# Side-chain replacements in an antibody Fv against human profilin-1

Target, human profilin-1: AGWNAYIDNLMADGTCQDAAIVGYKDSPSVWAAVPGKTFVNITPAEVGVLVGKDRSSFYVNGLTLGGQKCSVIRDSLLQDGEFSMDLRTKSTGGAPTFNVTVTKTDKTLVLLMGKEGVHGGLINKKCYEMASHLRRSQY

Starting Fv, with heavy (HC) and light (LC) chains each numbered sequentially: VH: QVQLVQSGAEVKKPGASVKVSCKASGYTFTWHSINWVRQAPGQGLEWMGEIELDRLLTYYDEKFQGRVTMTRDTSISTAYMELSRLRSDDTAVYYCARPPGYFFSGLDYWGQGTTVTVSS VL: DIQMTQSPSFLSASVGDRVTITCRASQSVYKGLAWYQQKPEKAPKRLIYKASSLQSGVPSRFSGSGSGTEFTLTISSLQPEDFATYYCQQTYSEPRTFGQGTKLEIK

A model of the two together, with the target as the first chain:
């Protein structure tokens, strides 16, 4: 399928460093992602945490995405009319952190990670708009 | 075909308010935001703000914060911009405009403009 | 707020000339830059988005380039209908500020 075209669109304006579209139903898998980055390595277990019923433990423990540890800032991923979750990467040794948004459609998760210094509001807006587009296309 | 049709010209006194409407057709109204841009006589374009029509998030330029309110009525596919405590330097043409469906890339369709004149 | 500065403010040119207009951002906007043409008493028309993508229906003599803080709009062979005012706008973050404009006049 042409899922790589959606990754290209998300990456085109230069504000983001990583993007992925992930199927979460039945056997979760990465449908498309930026090669050689973090989200391409997302596992079924990590998808399970994102879409799972427990919406409180990850505020205390964080979660991982392709092995990258993240703090959850705001979770509305399962909330009708919103379907978004904002996170920030955790760093070690003073390395920079990055803003991440996950959005959910009927069939997919859309994940987007901004470059250093890119405002989280922009990342949320971009990710939300892609998810809305996919829902209008019945995904 | 996409069309944004604005309400007619207004003449107001200082201290009053004005509410400009923008009726959309030719596309699904809530799939795009509406931006408001004004242009004073002989001057350049000035971005005022944006309203996301599906989740009702608003973004205002600080210059207008506290004086501007952007709203919409989905039943008639119409967006509104209200500017209060008008001053003579609010005399301008006010435009509504929309970006493409996602990945805001500027404003691909514009209304015809509404002239607002503020004079005593 | 990100300030957008256009140069020149005025440009006089002849039909057939190649013209360039520049736009500078006070901080990086990546490729979040659009160009507009406005004729007297008309609404603006988007020419270029994402710094270099040409709007459908816009003649190929128009092109855009740049990223980060410096951007150009080029008209390769000026036509009579191209005499207008041109604006850049950063589309990266709110407020989505415009440049002050460049008026292109016939010589």

All structures and binding outcomes here were predicted by computation, not measured.

## HC Y102H

In CDR-H3, HC Y102 hydrogen-bonded to target N9 and lay against M130 and H133. Compared with the starting design, the histidine variant's predicted binding was judged probably worse, and it was set aside. Histidine contacted target Y128 and E129 instead, while HC F103 lost target N9 and L10, suggesting a less favorable seating of the loop.

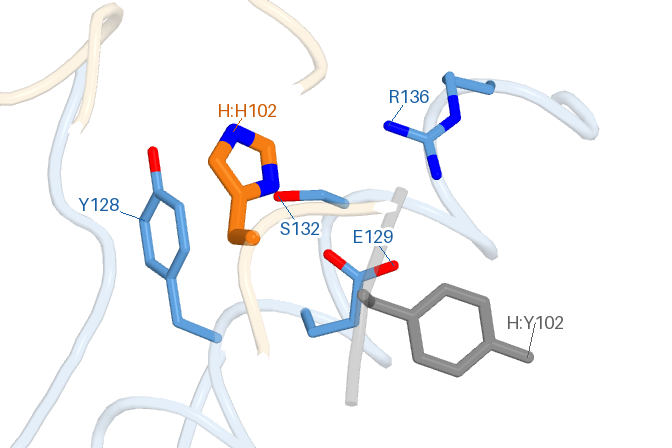
HC Y102H near target Y128, E129, S132 and R136, with the old side chain gray (overlaid on the new pose), the new one orange and target residues blue. Each close-up shows one of several predicted models, with close polar atoms joined by dashes; the text goes by what most predictions agree on, which may be fewer bonds.

## LC E94Y

LC E94, in CDR-L3, formed a salt bridge with target K125. With tyrosine, predicted affinity rose, and this design became the current lead. Tyrosine both hydrogen-bonded to the lysine and rested against it, and LC R96 no longer lay near that like charge. Added packing and reduced repulsion may have outweighed the lost ion pair.

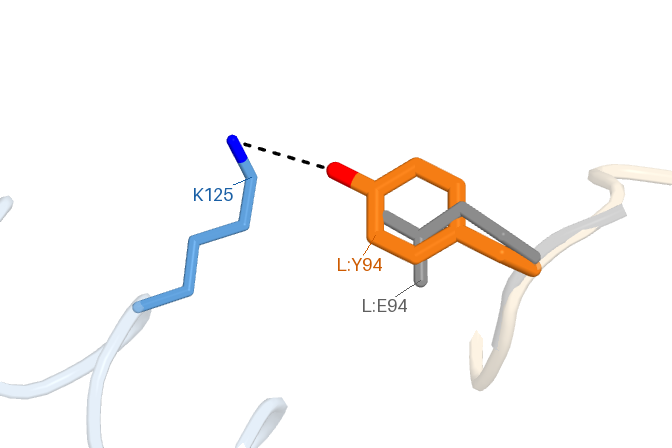
LC E94Y beside target K125.

## LC Y94K

Lysine next replaced the tyrosine that held target K125. Modelled affinity turned out far lower, so tyrosine stayed. The complex could not be placed reliably, leaving repulsion between the two lysines only a plausible explanation.

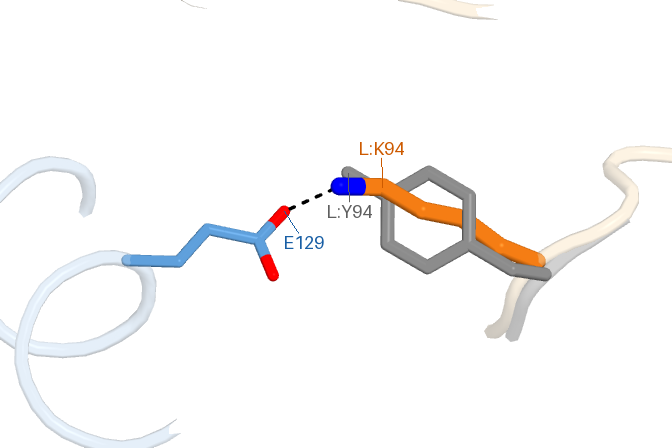
LC Y94K near target E129, with the old binder overlaid on the new pose.

## HC D54E and LC K31L

HC D54, in CDR-H2, hydrogen-bonded to target Y128; LC K31, in CDR-L1, touched target D13 and bonded with it backbone to backbone. Together, the replacements left predicted affinity about the same and were not adopted. Glutamate reached target S132 and R136, and leucine preserved the D13 contacts. HC E52 lost its salt bridge to target K125, possibly offsetting any gain.

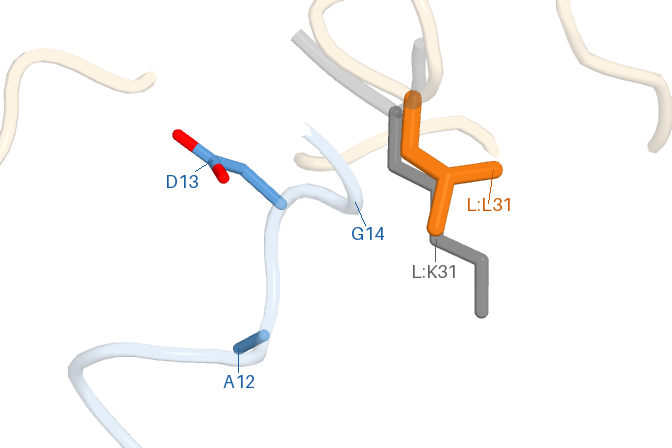
LC K31L beside target A12, D13 and G14.

## HC D54E and HC Y102L

In the current lead, HC D54 bonded to target Y128, while HC Y102 bonded to target N9 and touched E129 and H133. The double replacement was kept, with better predicted binding. Glutamate paired with target R136, and leucine lay along E129, M130 and H133. Longer reach and a closer nonpolar fit to the helix could both have helped, but neither replacement was tested alone.

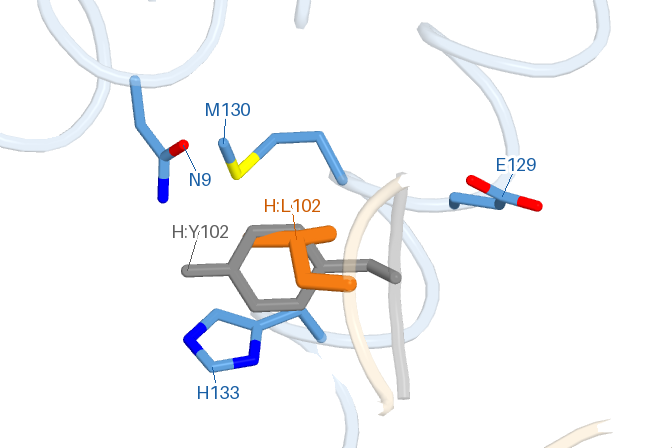
HC Y102L among target N9, E129, M130 and H133.

## HC W31T

HC W31, in CDR-H1, rested against target R136. Set against the current lead, the threonine variant was predicted to bind worse and was discarded. Threonine still touched the arginine, but presumably offered much less surface than the broad indole ring.

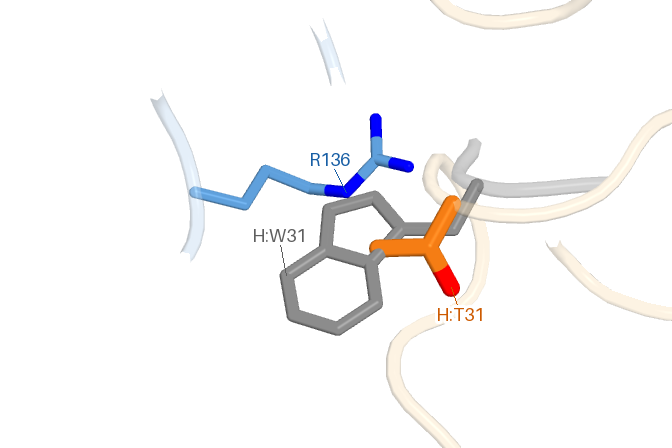
HC W31T beside target R136.

## HC W31Q

Glutamine was then tried in place of the same tryptophan against target R136. Computed affinity sank below the current lead's, and tryptophan remained. The contact again survived, so both replacements suggested that an aromatic face, which can attract arginine's positive charge, mattered more than proximity.

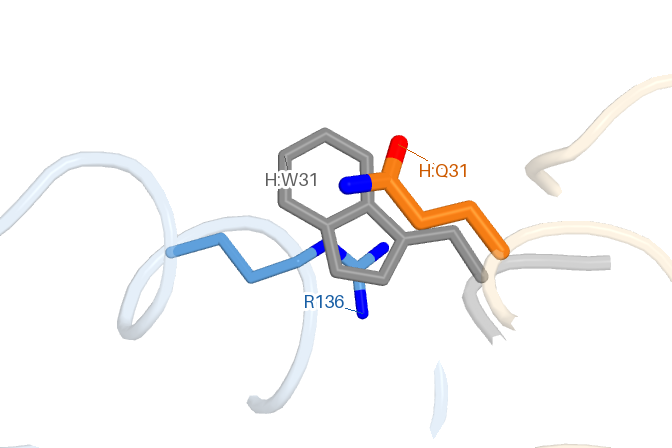
HC W31Q beside target R136.

## LC S93G

LC S93, in CDR-L3, only grazed target L122. Predicted affinity with glycine turned out essentially unchanged, and serine was retained. Glycine made no lasting target contact, implying that the serine side chain contributed little.

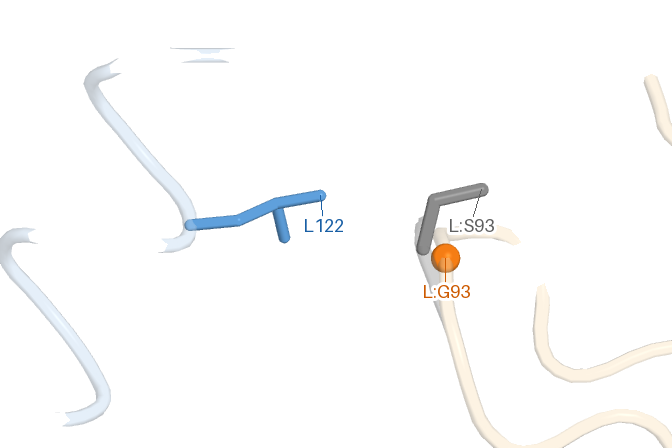
LC S93G near target L122.

## LC K31L

LC K31, which touched target D13 and bonded to its backbone, was now replaced alone. The change slightly increased predicted affinity and entered the current lead. Leucine kept the backbone bond and extended its packing to target G14. Lysine had shown no salt bridge here, so its charge was apparently dispensable.

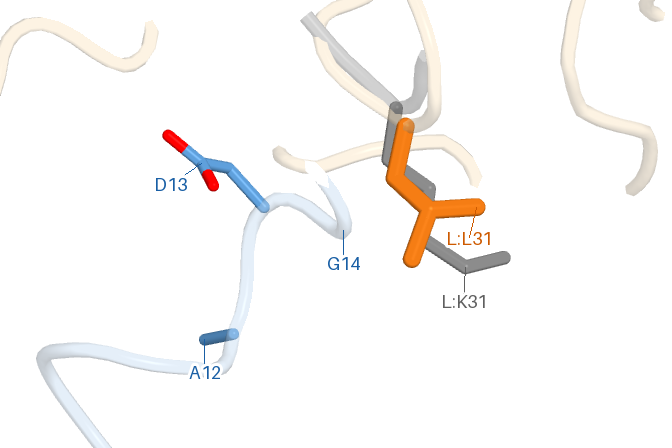
LC K31L against target A12, D13 and G14.

## HC S33D

HC S33, in CDR-H1, had no persistent contact with the target. The aspartate variant was carried forward, with slightly better modelled binding. Both the aspartate and HC E50 gained salt bridges to target K125, although LC Y94 stopped packing against it. The new acid also lay near target E129, and that repulsion may have limited the benefit.

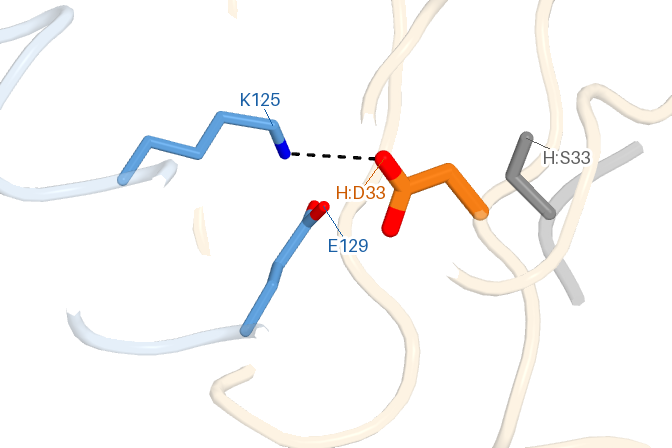
HC S33D near target K125 and E129.

## LC Y30L

LC Y30, in CDR-L1, covered target G14, T15 and V118. The leucine variant's predicted binding was judged far worse than the current lead's, and it was rejected. Leucine touched only target D13 and G14, and LC L31 lost its backbone bond to D13. The ring probably both spanned this patch and positioned the loop.

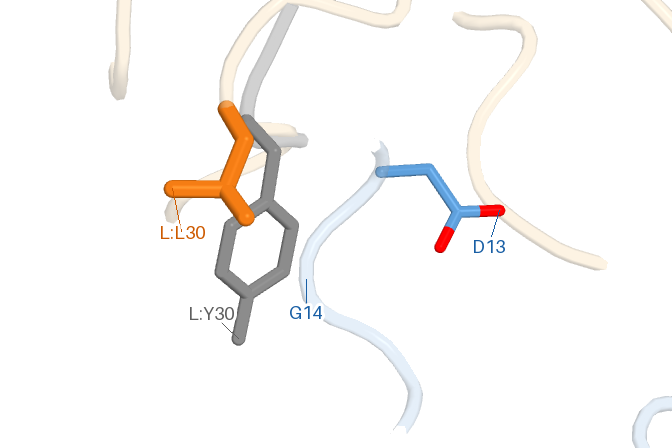
LC Y30L near target D13 and G14, with the old binder overlaid on the new pose.

## HC E52F

HC E52, in CDR-H2, formed a salt bridge with target K125. With phenylalanine, expected affinity slipped slightly below that of the current lead, which stood. The ring lay against target K125 and Y128, perhaps recovering through packing part of what the charge had supplied.

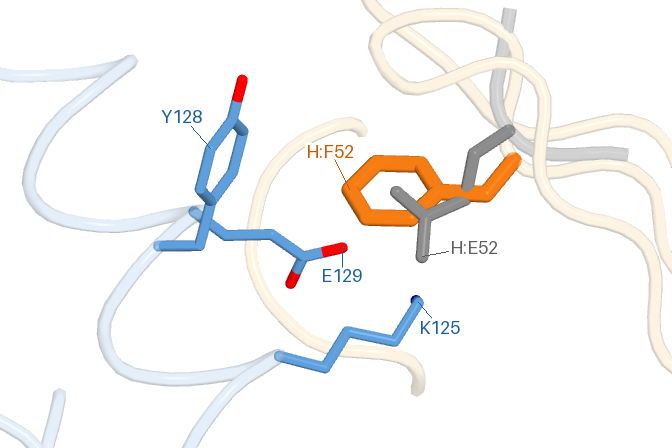
HC E52F near target K125, Y128 and E129.

## HC T58E

HC T58, also in CDR-H2, did not consistently touch the target. Computed affinity with glutamate came out about level, and threonine stayed. Glutamate found no stable partner either, as would suit a position outside the contact surface.

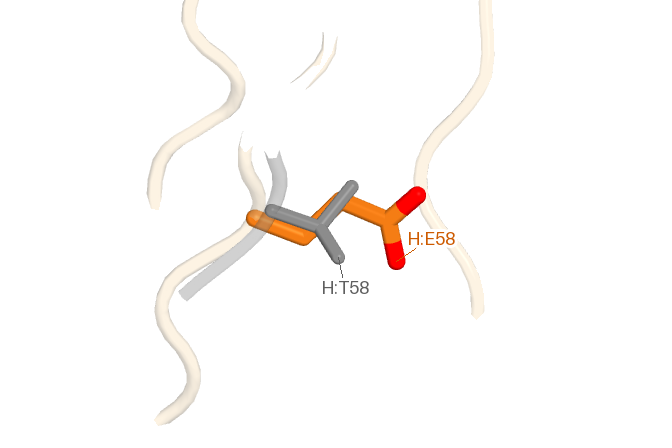
HC T58E, with no target residue close enough to draw.

## HC F103Q

HC F103, in CDR-H3, nestled among target N9, L10, K126, E129 and M130. Replacing it with glutamine decreased predicted affinity, so phenylalanine was kept. Glutamine hydrogen-bonded to the backbone of target N9 and D13 but gave up the ring's packing. Those polar bonds apparently could not repay the loss of buried nonpolar surface.

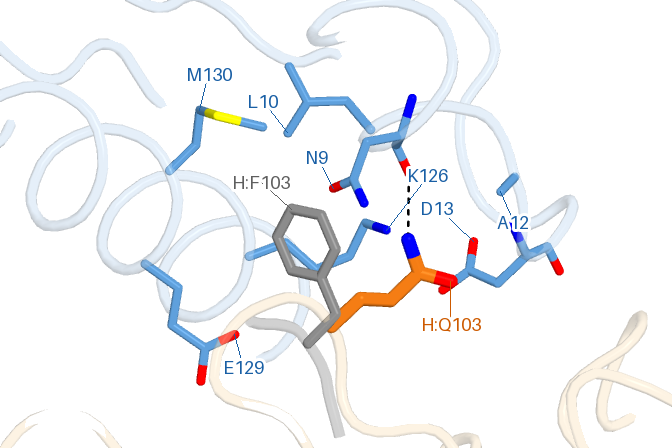
HC F103Q among target N9, L10, D13, K126, E129 and M130.

## LC S93F

Phenylalanine replaced the serine that brushed target L122. This design was dropped, with far worse predicted binding. The ring itself scarcely met L122, while LC Y92 shifted from that residue toward target D13, and LC L31 lost its hold on D13. Since glycine had been tolerated, bulk that disturbed neighboring contacts was the likely cause.

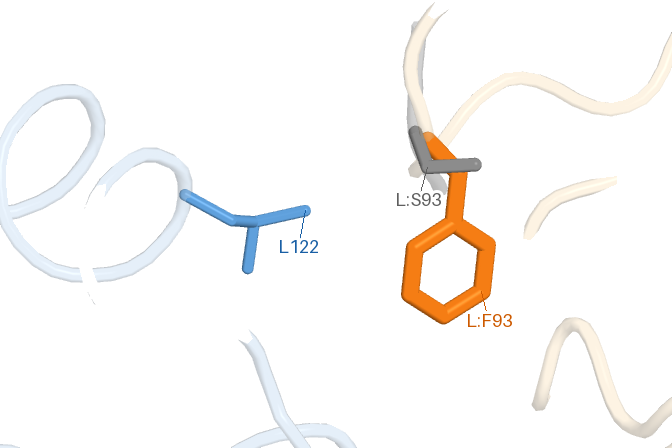
LC S93F near target L122.

## HC E54Y and LC L31H

HC E54 hydrogen-bonded to target Y128 and S132 and paired with R136; LC L31 held target D13. Compared with the current lead, the double variant was predicted to bind worse and was not kept. Tyrosine only skimmed target G81 and Y128, whereas histidine added bonds to the backbone of target A12, D13 and G14. Losing glutamate's polar network seemed the likelier cause, though the two effects were not separated.

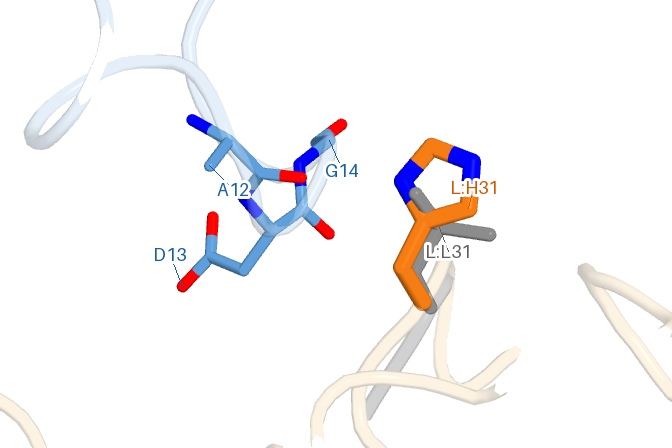
LC L31H beside target A12, D13 and G14.

## LC Y94D

By this stage, LC Y94 rested on target L122. With aspartate, predicted affinity fell below the current lead's, and tyrosine remained. The short acid made no sustained target contact. Tyrosine had thus outranked glutamate, lysine and aspartate, suggesting that packing mattered more here than charge of either sign.

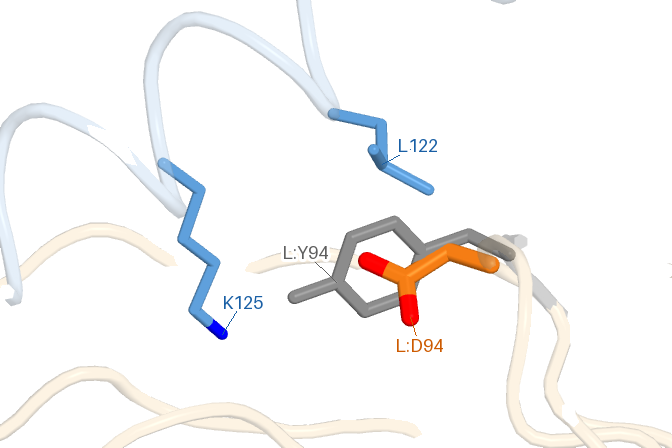
LC Y94D near target L122 and K125.

## The final design and what the predictions favored

The best design carried HC S33D, D54E and Y102L with LC K31L and E94Y. It was predicted to bind far better than the start, through a confidently modelled interface.

Final sequence: VH: QVQLVQSGAEVKKPGASVKVSCKASGYTFTWHDINWVRQAPGQGLEWMGEIELERLLTYYDEKFQGRVTMTRDTSISTAYMELSRLRSDDTAVYYCARPPGLFFSGLDYWGQGTTVTVSS VL: DIQMTQSPSFLSASVGDRVTITCRASQSVYLGLAWYQQKPEKAPKRLIYKASSLQSGVPSRFSGSGSGTEFTLTISSLQPEDFATYYCQQTYSYPRTFGQGTKLEIK

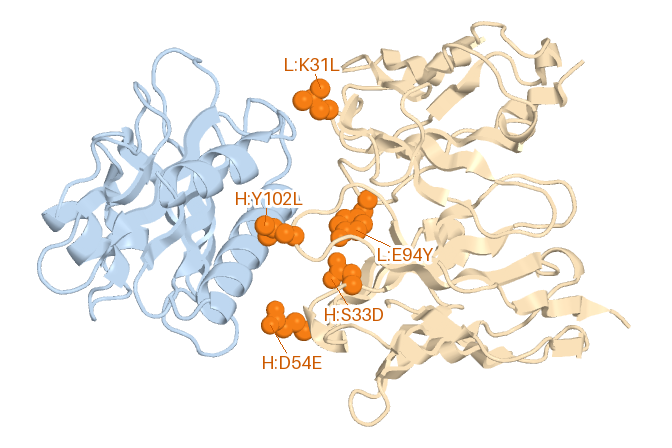
The final complex, with profilin-1 pale blue, the Fv pale orange and side chains that differ from the start as orange spheres.

The predictions favored acids facing the target's helical positive charges: HC D33, E50 and E52 around target K125, and HC E54 reaching target R136. They also favored aromatic packing, with HC W31 on target R136, HC F103 between target L10 and M130, LC Y30 across target G14, T15 and V118, and LC Y94 joining LC Y92 on target L122. Leucine was suitable at HC 102, along the helix, and at LC 31, whose backbone bonded to target D13.

The replacements to avoid were smaller, nonaromatic side chains at HC 31, HC 103 and LC 30, charged ones at LC 94, and probably histidine at HC 102. LC 93 was best kept small, since bulk there carried a large predicted penalty even though the position hardly touched the target.